# Reading an antibody interface with a DUF1102 protein

A glutamate on one of the target's strands sits where both chains of an antibody converge, with an arginine reaching it from the heavy chain and a lysine from the light. It belongs to the DUF1102 domain-containing protein of Halapricum desulfuricans, at a site that combines strands with a largely acidic helix. Every structure and every effect on binding described here comes from computation, not experiment.

Target sequence: MYRERTATRRTVLGAVGAATVAGTSGCTDILGGGEPVTVRWTLEEVGSDEPLTDGREQELDPGSYFSDGFEIVETTEVAYSIEVLEGPNVNVFVLDERNQDAFDDDEEFTAIEESISIGVSFTEHPGIELDPGTYALIILNGDGEPENA

Starting antibody Fv: VH: DVQLQESGPSLVKPSQTLSLTCSVTGDYNKYTAWSWIRKFPGNRLEYMGYVFYDGDSRYNPSLKSRISITRDTSKNQYYLDLNSVTTEDTATYYCANGLLRYWGQGTLVTVSA VL: DIVLTQSPATLSVTPGNSVSLSCRASQSVSSFLHWYQQKSHESPRLLIKFATTLESGIPSRFSGSGSGTDFTLSINSVETEDFGMYFCQQSYRTPRTFGGGTKLEIK

Backbone model:
Amino acid sequence: MYRERTATRRTVLGAVGAATVAGTSGCTDILGGGEPVTVRWTLEEVGSDEPLTDGREQELDPGSYFSDGFEIVETTEVAYSIEVLEGPNVNVFVLDERNQDAFDDDEEFTAIEESISIGVSFTEHPGIELDPGTYALIILNGDGEPENA
Amino acid sequence: DVQLQESGPSLVKPSQTLSLTCSVTGDYNKYTAWSWIRKFPGNRLEYMGYVFYDGDSRYNPSLKSRISITRDTSKNQYYLDLNSVTTEDTATYYCANGLLRYWGQGTLVTVSA
Amino acid sequence: DIVLTQSPATLSVTPGNSVSLSCRASQSVSSFLHWYQQKSHESPRLLIKFATTLESGIPSRFSGSGSGTDFTLSINSVETEDFGMYFCQQSYRTPRTFGGGTKLEIK
Repeated sequence: MYRERTATRRTVLGAVGAATVAGTSGCTDILGGGEPVTVRWTLEEVGSDEPLTDGREQELDPGSYFSDGFEIVETTEVAYSIEVLEGPNVNVFVLDERNQDAFDDDEEFTAIEESISIGVSFTEHPGIELDPGTYALIILNGDGEPENA
Repeated sequence: DVQLQESGPSLVKPSQTLSLTCSVTGDYNKYTAWSWIRKFPGNRLEYMGYVFYDGDSRYNPSLKSRISITRDTSKNQYYLDLNSVTTEDTATYYCANGLLRYWGQGTLVTVSA
Repeated sequence: DIVLTQSPATLSVTPGNSVSLSCRASQSVSSFLHWYQQKSHESPRLLIKFATTLESGIPSRFSGSGSGTDFTLSINSVETEDFGMYFCQQSYRTPRTFGGGTKLEIK
């Protein structure tokens, strides 16, 4: 695990959350820059038919991110896939509970190494081993990266 | 089977430090947060902060200048120190684990002159 | 701070009937919303995690729904042991916060 360094994202990058938070089209080019993105994704325990989290057409304003939480109760593997339907590439990673808090506070953070995808329009991660704990899937429309990217 | 038990004084004078201990027994997940929560008269709950399994602590900003949450893993104990208490700190204090799945019984602490 | 507003403050119900308890967040908390029950003289008990996932050992008459800002805890066919306080709690932003609670009492 990388030691912590300040992640270089501004708090405006993480202002909006889950699918039900409307990223307003009122963000100006001066504040955020860039373009909105529309994504779909699934994340599930390997061998399960029920996703831990999924979304079909989630729009993300420039500099915003989606975050969804889940719990792993016994060491297992998870798989996720994500596709950009429209817009720029995204950064995708899984955070444990403390690193989600660090990410939200614009502090140095690390992600689960096997989960990291930077600047992708499509990615699949078929087997990420997670110990018991609380986690978040992050899909970021912006430049922020974990320190161990 | 995880059991958490708070211990410490039930009466503290204003301006003193409130110190509580959470003792943990049983088979528990090591990769978790150990939290302190308090319940004020009138049923209002406040999340005070946690220490994570890696030793890092995070606090409610409203308490940041007065709070310390620490651990001694060799004793399976987690500690709350709240400095400079006032009567407004009178509450039932709980320790809890993870997603707040396991809670202690709670200990009432009264701050009174 | 994210404010969680629970309604109603008190809900009176005859055992056997079903109820829904509301939790509204002042801004999106995604799915990071958890429900707890606290009976008199007891510690809180986790019921629902991440808005919709039933905690192991909790009766299936409990269910959770919602995401973002509007969340609901449903109890199908309320039993006498269900009376007590219910709290929602968000873990999306620092500081983590609780709702003011809903008291479920016998009608």

Numbering runs sequentially along each chain, without an antibody scheme. Binder residues are always marked heavy or light, and unmarked ones, such as that glutamate, E71, are the target's. Each step edits the baseline, the best design so far.

## Step 1: light S31I and light K49R

Problem: What do light S31I in CDR-L1 and light K49R in the framework do together?

Solution: They are predicted to destabilize the complex severely, so the baseline stays. Light S31 hydrogen-bonds to D68, and light K49 forms a salt bridge with E71. Isoleucine cannot make that hydrogen bond, while arginine keeps the charge in a bulkier form. The variant cannot be placed reliably, and either edit could be responsible.

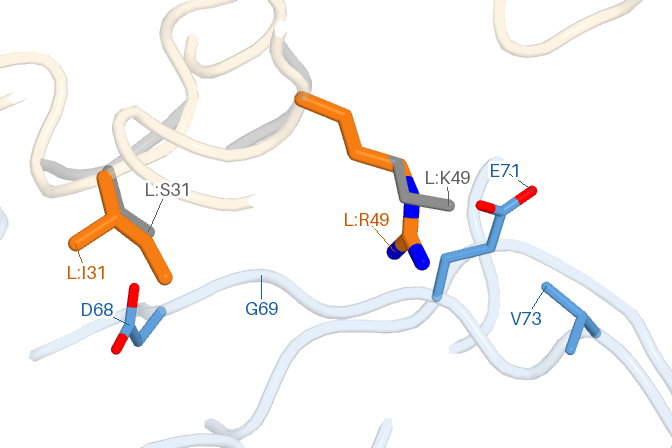
Light S31I and light K49R are overlaid on the baseline pose near D68, G69, E71 and V73, with old side chains gray, new ones orange and target residues blue. Here and below, any dashes link polar atoms that lie close in one sampled model; the text goes by what most predictions agree on, which may be fewer bonds.

## Step 2: heavy D54S and heavy R101K

Problem: What follows from heavy D54S in CDR-H2 with heavy R101K in CDR-H3?

Solution: A large destabilization is predicted, and the pair is dropped. Heavy D54 lies against R98 of the helix and pairs with its charge, while heavy R101 bridges to E71. Serine gives up a charge, and lysine has less reach than arginine. With no trustworthy model of the variant, their effects cannot be separated.

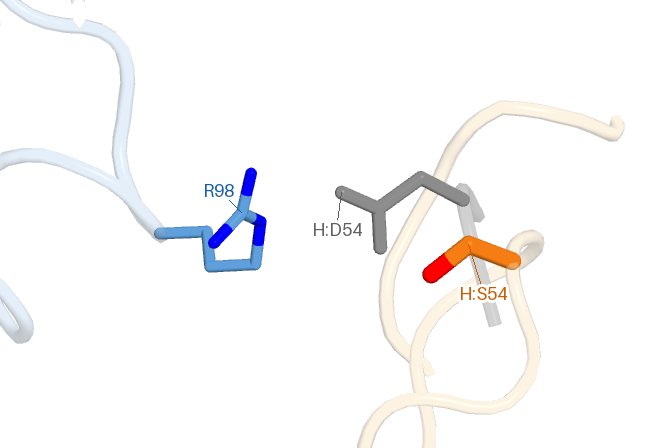
Heavy D54S is overlaid on the baseline pose beside R98.

## Step 3: heavy A33P and light T94Q

Problem: How does the complex respond to heavy A33P in CDR-H1 and light T94Q in CDR-L3?

Solution: Its predicted stability is essentially unchanged, and the baseline stands. Heavy position 33 only grazes E97 as either residue. Light T94 brushes D101 and D105, and the glutamine only D101. As the binder shifts, light R93 gains a salt bridge with D105, but heavy Y50 loses its hydrogen bond to D101, and packing on D96 and R98 thins. These changes may offset each other.

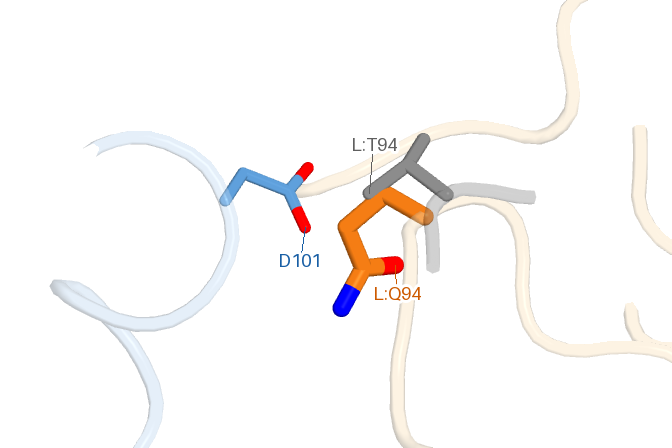
Light T94Q appears beside D101, with the old binder laid onto the new pose.

## Step 4: light F32P and light R93K

Problem: What should we expect from light F32P in CDR-L1 and light R93K in CDR-L3?

Solution: The pair is predicted to destabilize the complex and is set aside. Light F32 nestles against S67, D68, G69, Q100 and A136, whereas proline finds no lasting contact. Light R93 hydrogen-bonds to Y65 and forms a salt bridge with D104. Lysine loses both, though it still touches D104 and bonds to its backbone. The binder moves, and a new hydrogen bond from light T94 to D105 apparently fails to compensate.

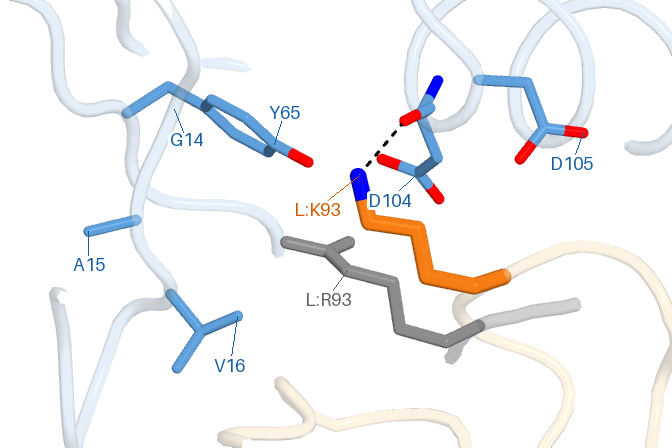
Light R93K is shown with G14, A15, V16, Y65, D104 and D105.

## Step 5: heavy R101L

Problem: What does heavy R101L do on its own?

Solution: It is predicted to destabilize the complex greatly and is discarded. Leucine cannot replace the arginine's salt bridge with E71, and no dependable bound arrangement emerges. A hydrocarbon side chain probably suits this carboxylate poorly.

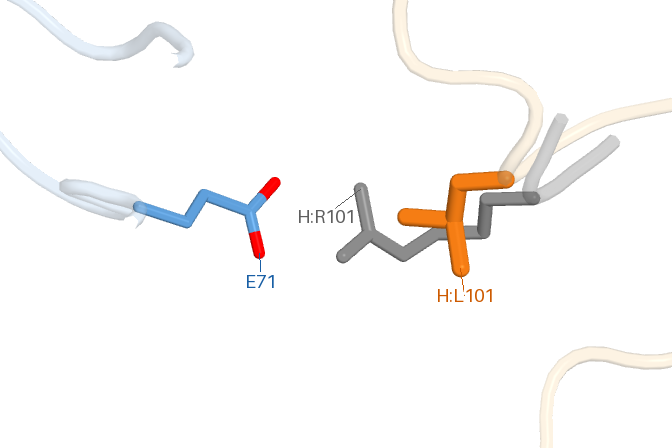
Heavy R101L is overlaid on the baseline pose beside E71.

## Step 6: light S31N

Problem: How does light S31N, which puts an amide in CDR-L1, fare?

Solution: This edit is predicted to stabilize the complex and enters the baseline. Where serine hydrogen-bonds to D68, asparagine rests against that residue and bonds to the backbone of G69. The longer polar side chain seems better placed to grip the strand, even though heavy F52 loses touch with D96.

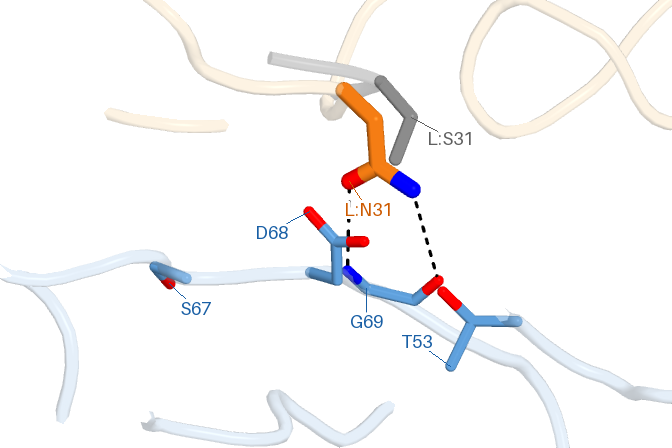
Light S31N is shown with T53, S67, D68 and G69.

## Step 7: heavy R101A

Problem: What about heavy R101A in CDR-H3?

Solution: The prediction is a far less stable complex, so the arginine stays. Alanine loses the E71 salt bridge and has no persistent contact of its own, and light R93 also loses its bridge to D104. New packing of heavy Y31 on D131 and light K49 on E71 does not make up the difference. Since both alanine and leucine fare badly, the missing charged group is a likelier cause than size.

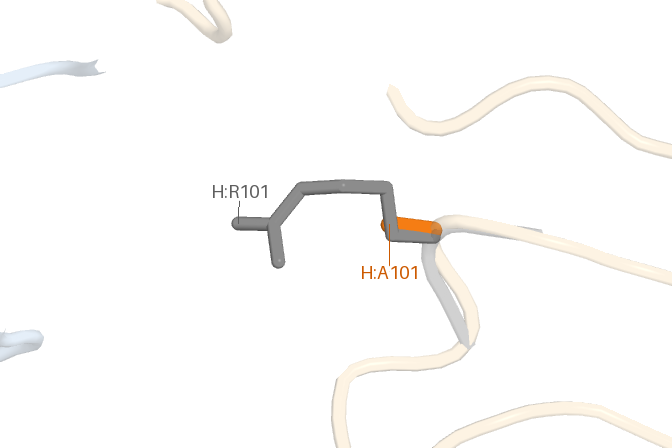
Heavy R101A is shown with the old binder laid onto the new pose.

## Step 8: heavy K30T and light S30Y

Problem: What happens with heavy K30T in CDR-H1 and light S30Y in CDR-L1?

Solution: Together they are predicted to stabilize the complex, and both are carried forward. Light S30 hydrogen-bonds to the backbone of S67, while the tyrosine instead lies across Y65, F66 and S67. Heavy K30 has no settled partner, and the threonine just skims V73 and P132. Light Y92 and light R93 also gain packing against D104. The ring's broad contact is a plausible explanation, but neither edit is tested alone.

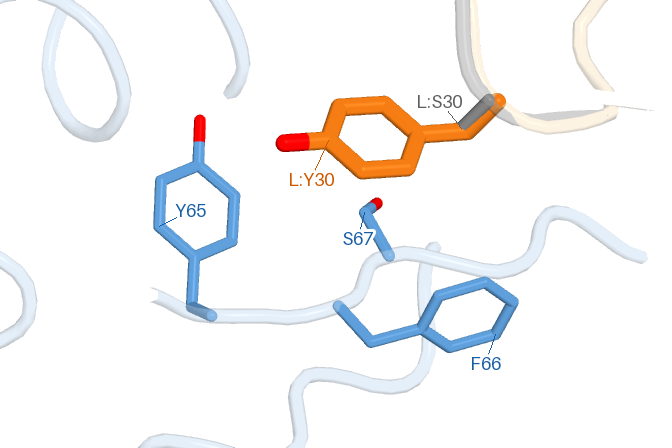
Light S30Y is shown with Y65, F66 and S67.

## Step 9: heavy A33S and heavy R58Y

Problem: Where do heavy A33S in CDR-H1 and heavy R58Y in CDR-H2 take us?

Solution: Predicted stability stays about level, and neither is kept. Heavy position 33 makes no regular contact before or after. The tyrosine leans on R98 as heavy R58 does in this baseline, which suggests that either large side chain can serve.

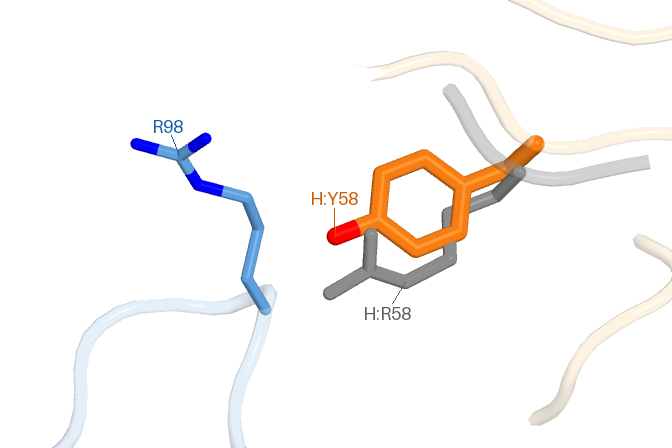
Heavy R58Y is shown beside R98.

## Step 10: light S91P

Problem: What is the effect of light S91P in CDR-L3?

Solution: It is predicted to leave stability much as it is, and the baseline holds. The backbone of light S91 hydrogen-bonds to Q100, which proline merely grazes, and light Y92 stops packing against D104. The contacts do not explain why these losses cost so little.

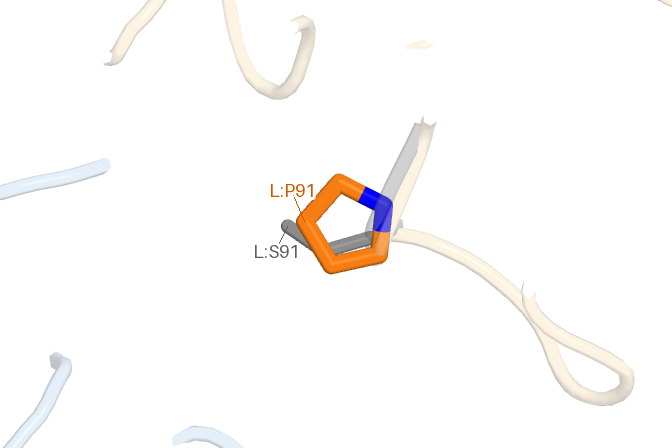
Light S91P is shown in close-up.

## Step 11: heavy A33P and light Y92F

Problem: What if heavy A33P is combined with light Y92F in CDR-L3?

Solution: Stabilization is predicted, and the pair joins the baseline. The proline makes glancing contact with E97. Phenylalanine keeps the packing against D104 but lacks the tyrosine's hydrogen bonds to Y65 and D104. Backbone bonds to Q100 from light positions 91 and 92 also disappear. The contacts offer no clear reason for the gain, and step 3, with a different partner edit and baseline, cannot assign the credit.

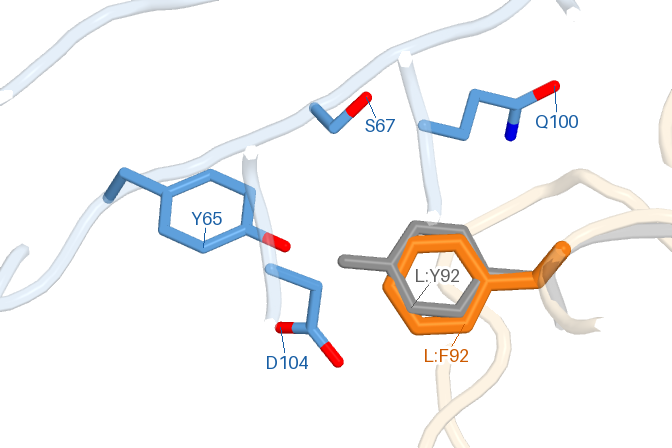
Light Y92F is shown with Y65, S67, Q100 and D104.

## Step 12: heavy R58I and light F92L

Problem: How do two aliphatic replacements, heavy R58I and light F92L, perform?

Solution: They are predicted to destabilize the complex and are left behind. Heavy R58 now hydrogen-bonds to the backbone of R98, whereas isoleucine has no consistent contact. Light F92 presses on D104, but leucine only brushes Q100 and D101, and light R93 loses its packing on D101. Either shorter side chain may loosen the hold on the helix.

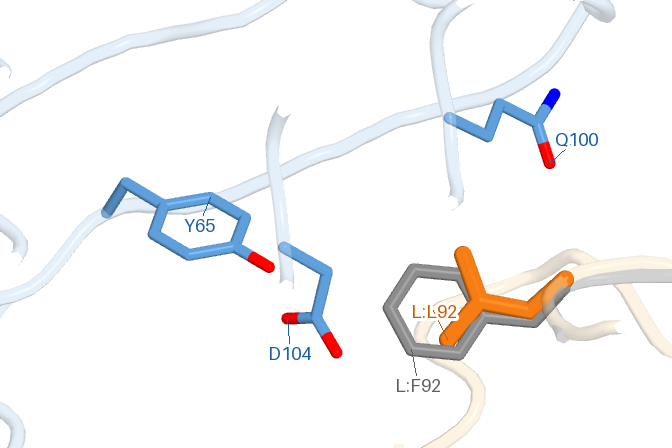
Light F92L is shown with Y65, Q100 and D104.

## Step 13: light F50Q and light R93N

Problem: What comes of light F50Q in CDR-L2 with light R93N in CDR-L3?

Solution: The complex is predicted to be sharply destabilized, and the baseline is retained. Light F50 covers G69, F70, E71 and T134, while light R93 now forms salt bridges with D101, D104 and D105. The variant has no reliable placement, but amides supply neither a ring nor a charge, so both patches may suffer.

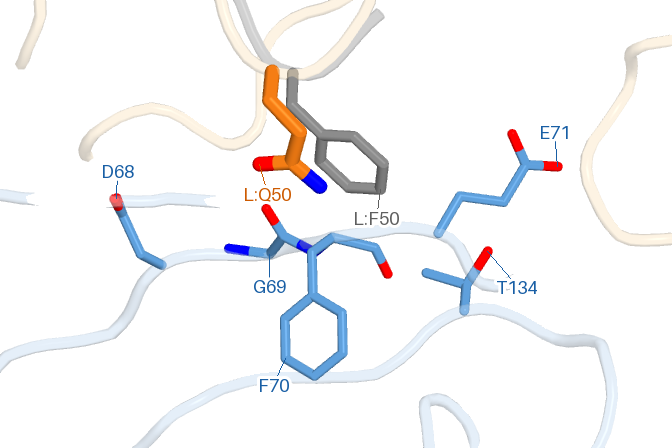
Light F50Q is overlaid on the baseline pose near D68, G69, F70, E71 and T134.

## Step 14: heavy Y31L

Problem: What does heavy Y31L in CDR-H1 bring?

Solution: No appreciable change in stability is predicted, so the tyrosine remains. It rests on M1 and P132, while leucine settles against D131. One loop contact appears to substitute for another.

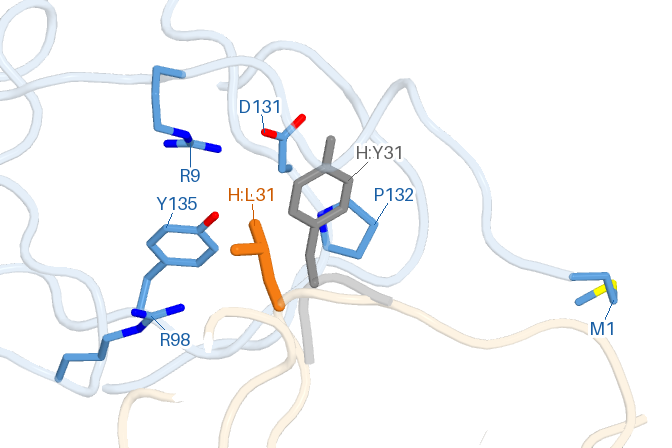
Heavy Y31L is shown with M1, R9, R98, D131, P132 and Y135.

## Step 15: heavy Y31W and light F50I

Problem: How does heavy Y31W fare alongside light F50I?

Solution: These edits are predicted to destabilize the complex strongly and are not adopted. No credible bound structure emerges. Tryptophan might crowd the tyrosine's place by M1 and P132, or isoleucine might fail to cover the strand surface around F70. Both variants lacking light F50 do badly, though each carries a second edit.

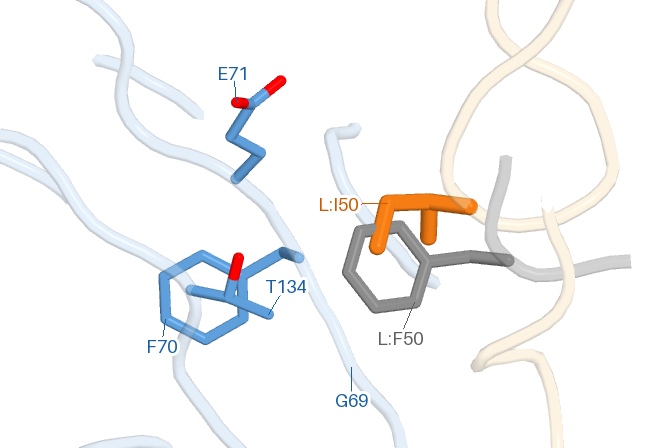
Light F50I is shown with G69, F70, E71 and T134.

## The resulting design

The best design is the baseline from step 11, carrying heavy K30T, heavy A33P, light S30Y, light S31N and light Y92F. Its complex is predicted to be far more stable than the starting one, and its interface is modelled with confidence.

Final sequence: VH: DVQLQESGPSLVKPSQTLSLTCSVTGDYNTYTPWSWIRKFPGNRLEYMGYVFYDGDSRYNPSLKSRISITRDTSKNQYYLDLNSVTTEDTATYYCANGLLRYWGQGTLVTVSA VL: DIVLTQSPATLSVTPGNSVSLSCRASQSVYNFLHWYQQKSHESPRLLIKFATTLESGIPSRFSGSGSGTDFTLSINSVETEDFGMYFCQQSFRTPRTFGGGTKLEIK

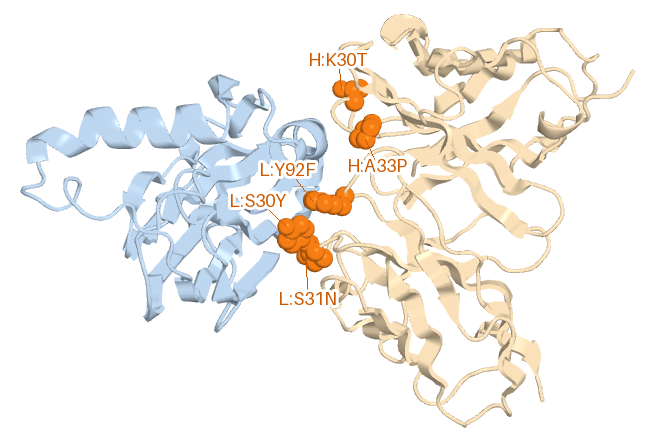
The whole final complex is shown with the target pale blue, the binder pale orange and side chains that differ from the start as orange spheres.

## What does this target want from a binder?

The predictions favor complementary charges, most clearly arginine at heavy 101 facing E71, which light K49 also reaches. On the helix, light R93 meets D101, D104 and D105, light R96 meets E97, and heavy D54 and heavy D56 pair with R98. Light R96 and heavy D56 are never edited, so their roles rest on modelled contacts alone.

Along the strands, the predictions favor asparagine at light 31, bonding to the G69 backbone, amid aromatic rings at light 30, 32 and 50. Another ring, light F92, lies against D104. The evidence for these rings comes from paired edits and is less certain. There is more latitude at heavy 31, which accepts leucine, and light 91, which accepts proline.

Above all, the predictions argue against replacing heavy R101 with an aliphatic residue. More tentatively, they discourage stripping the rings from light 32, 50 and 92, or assuming that lysine and arginine are interchangeable at this site.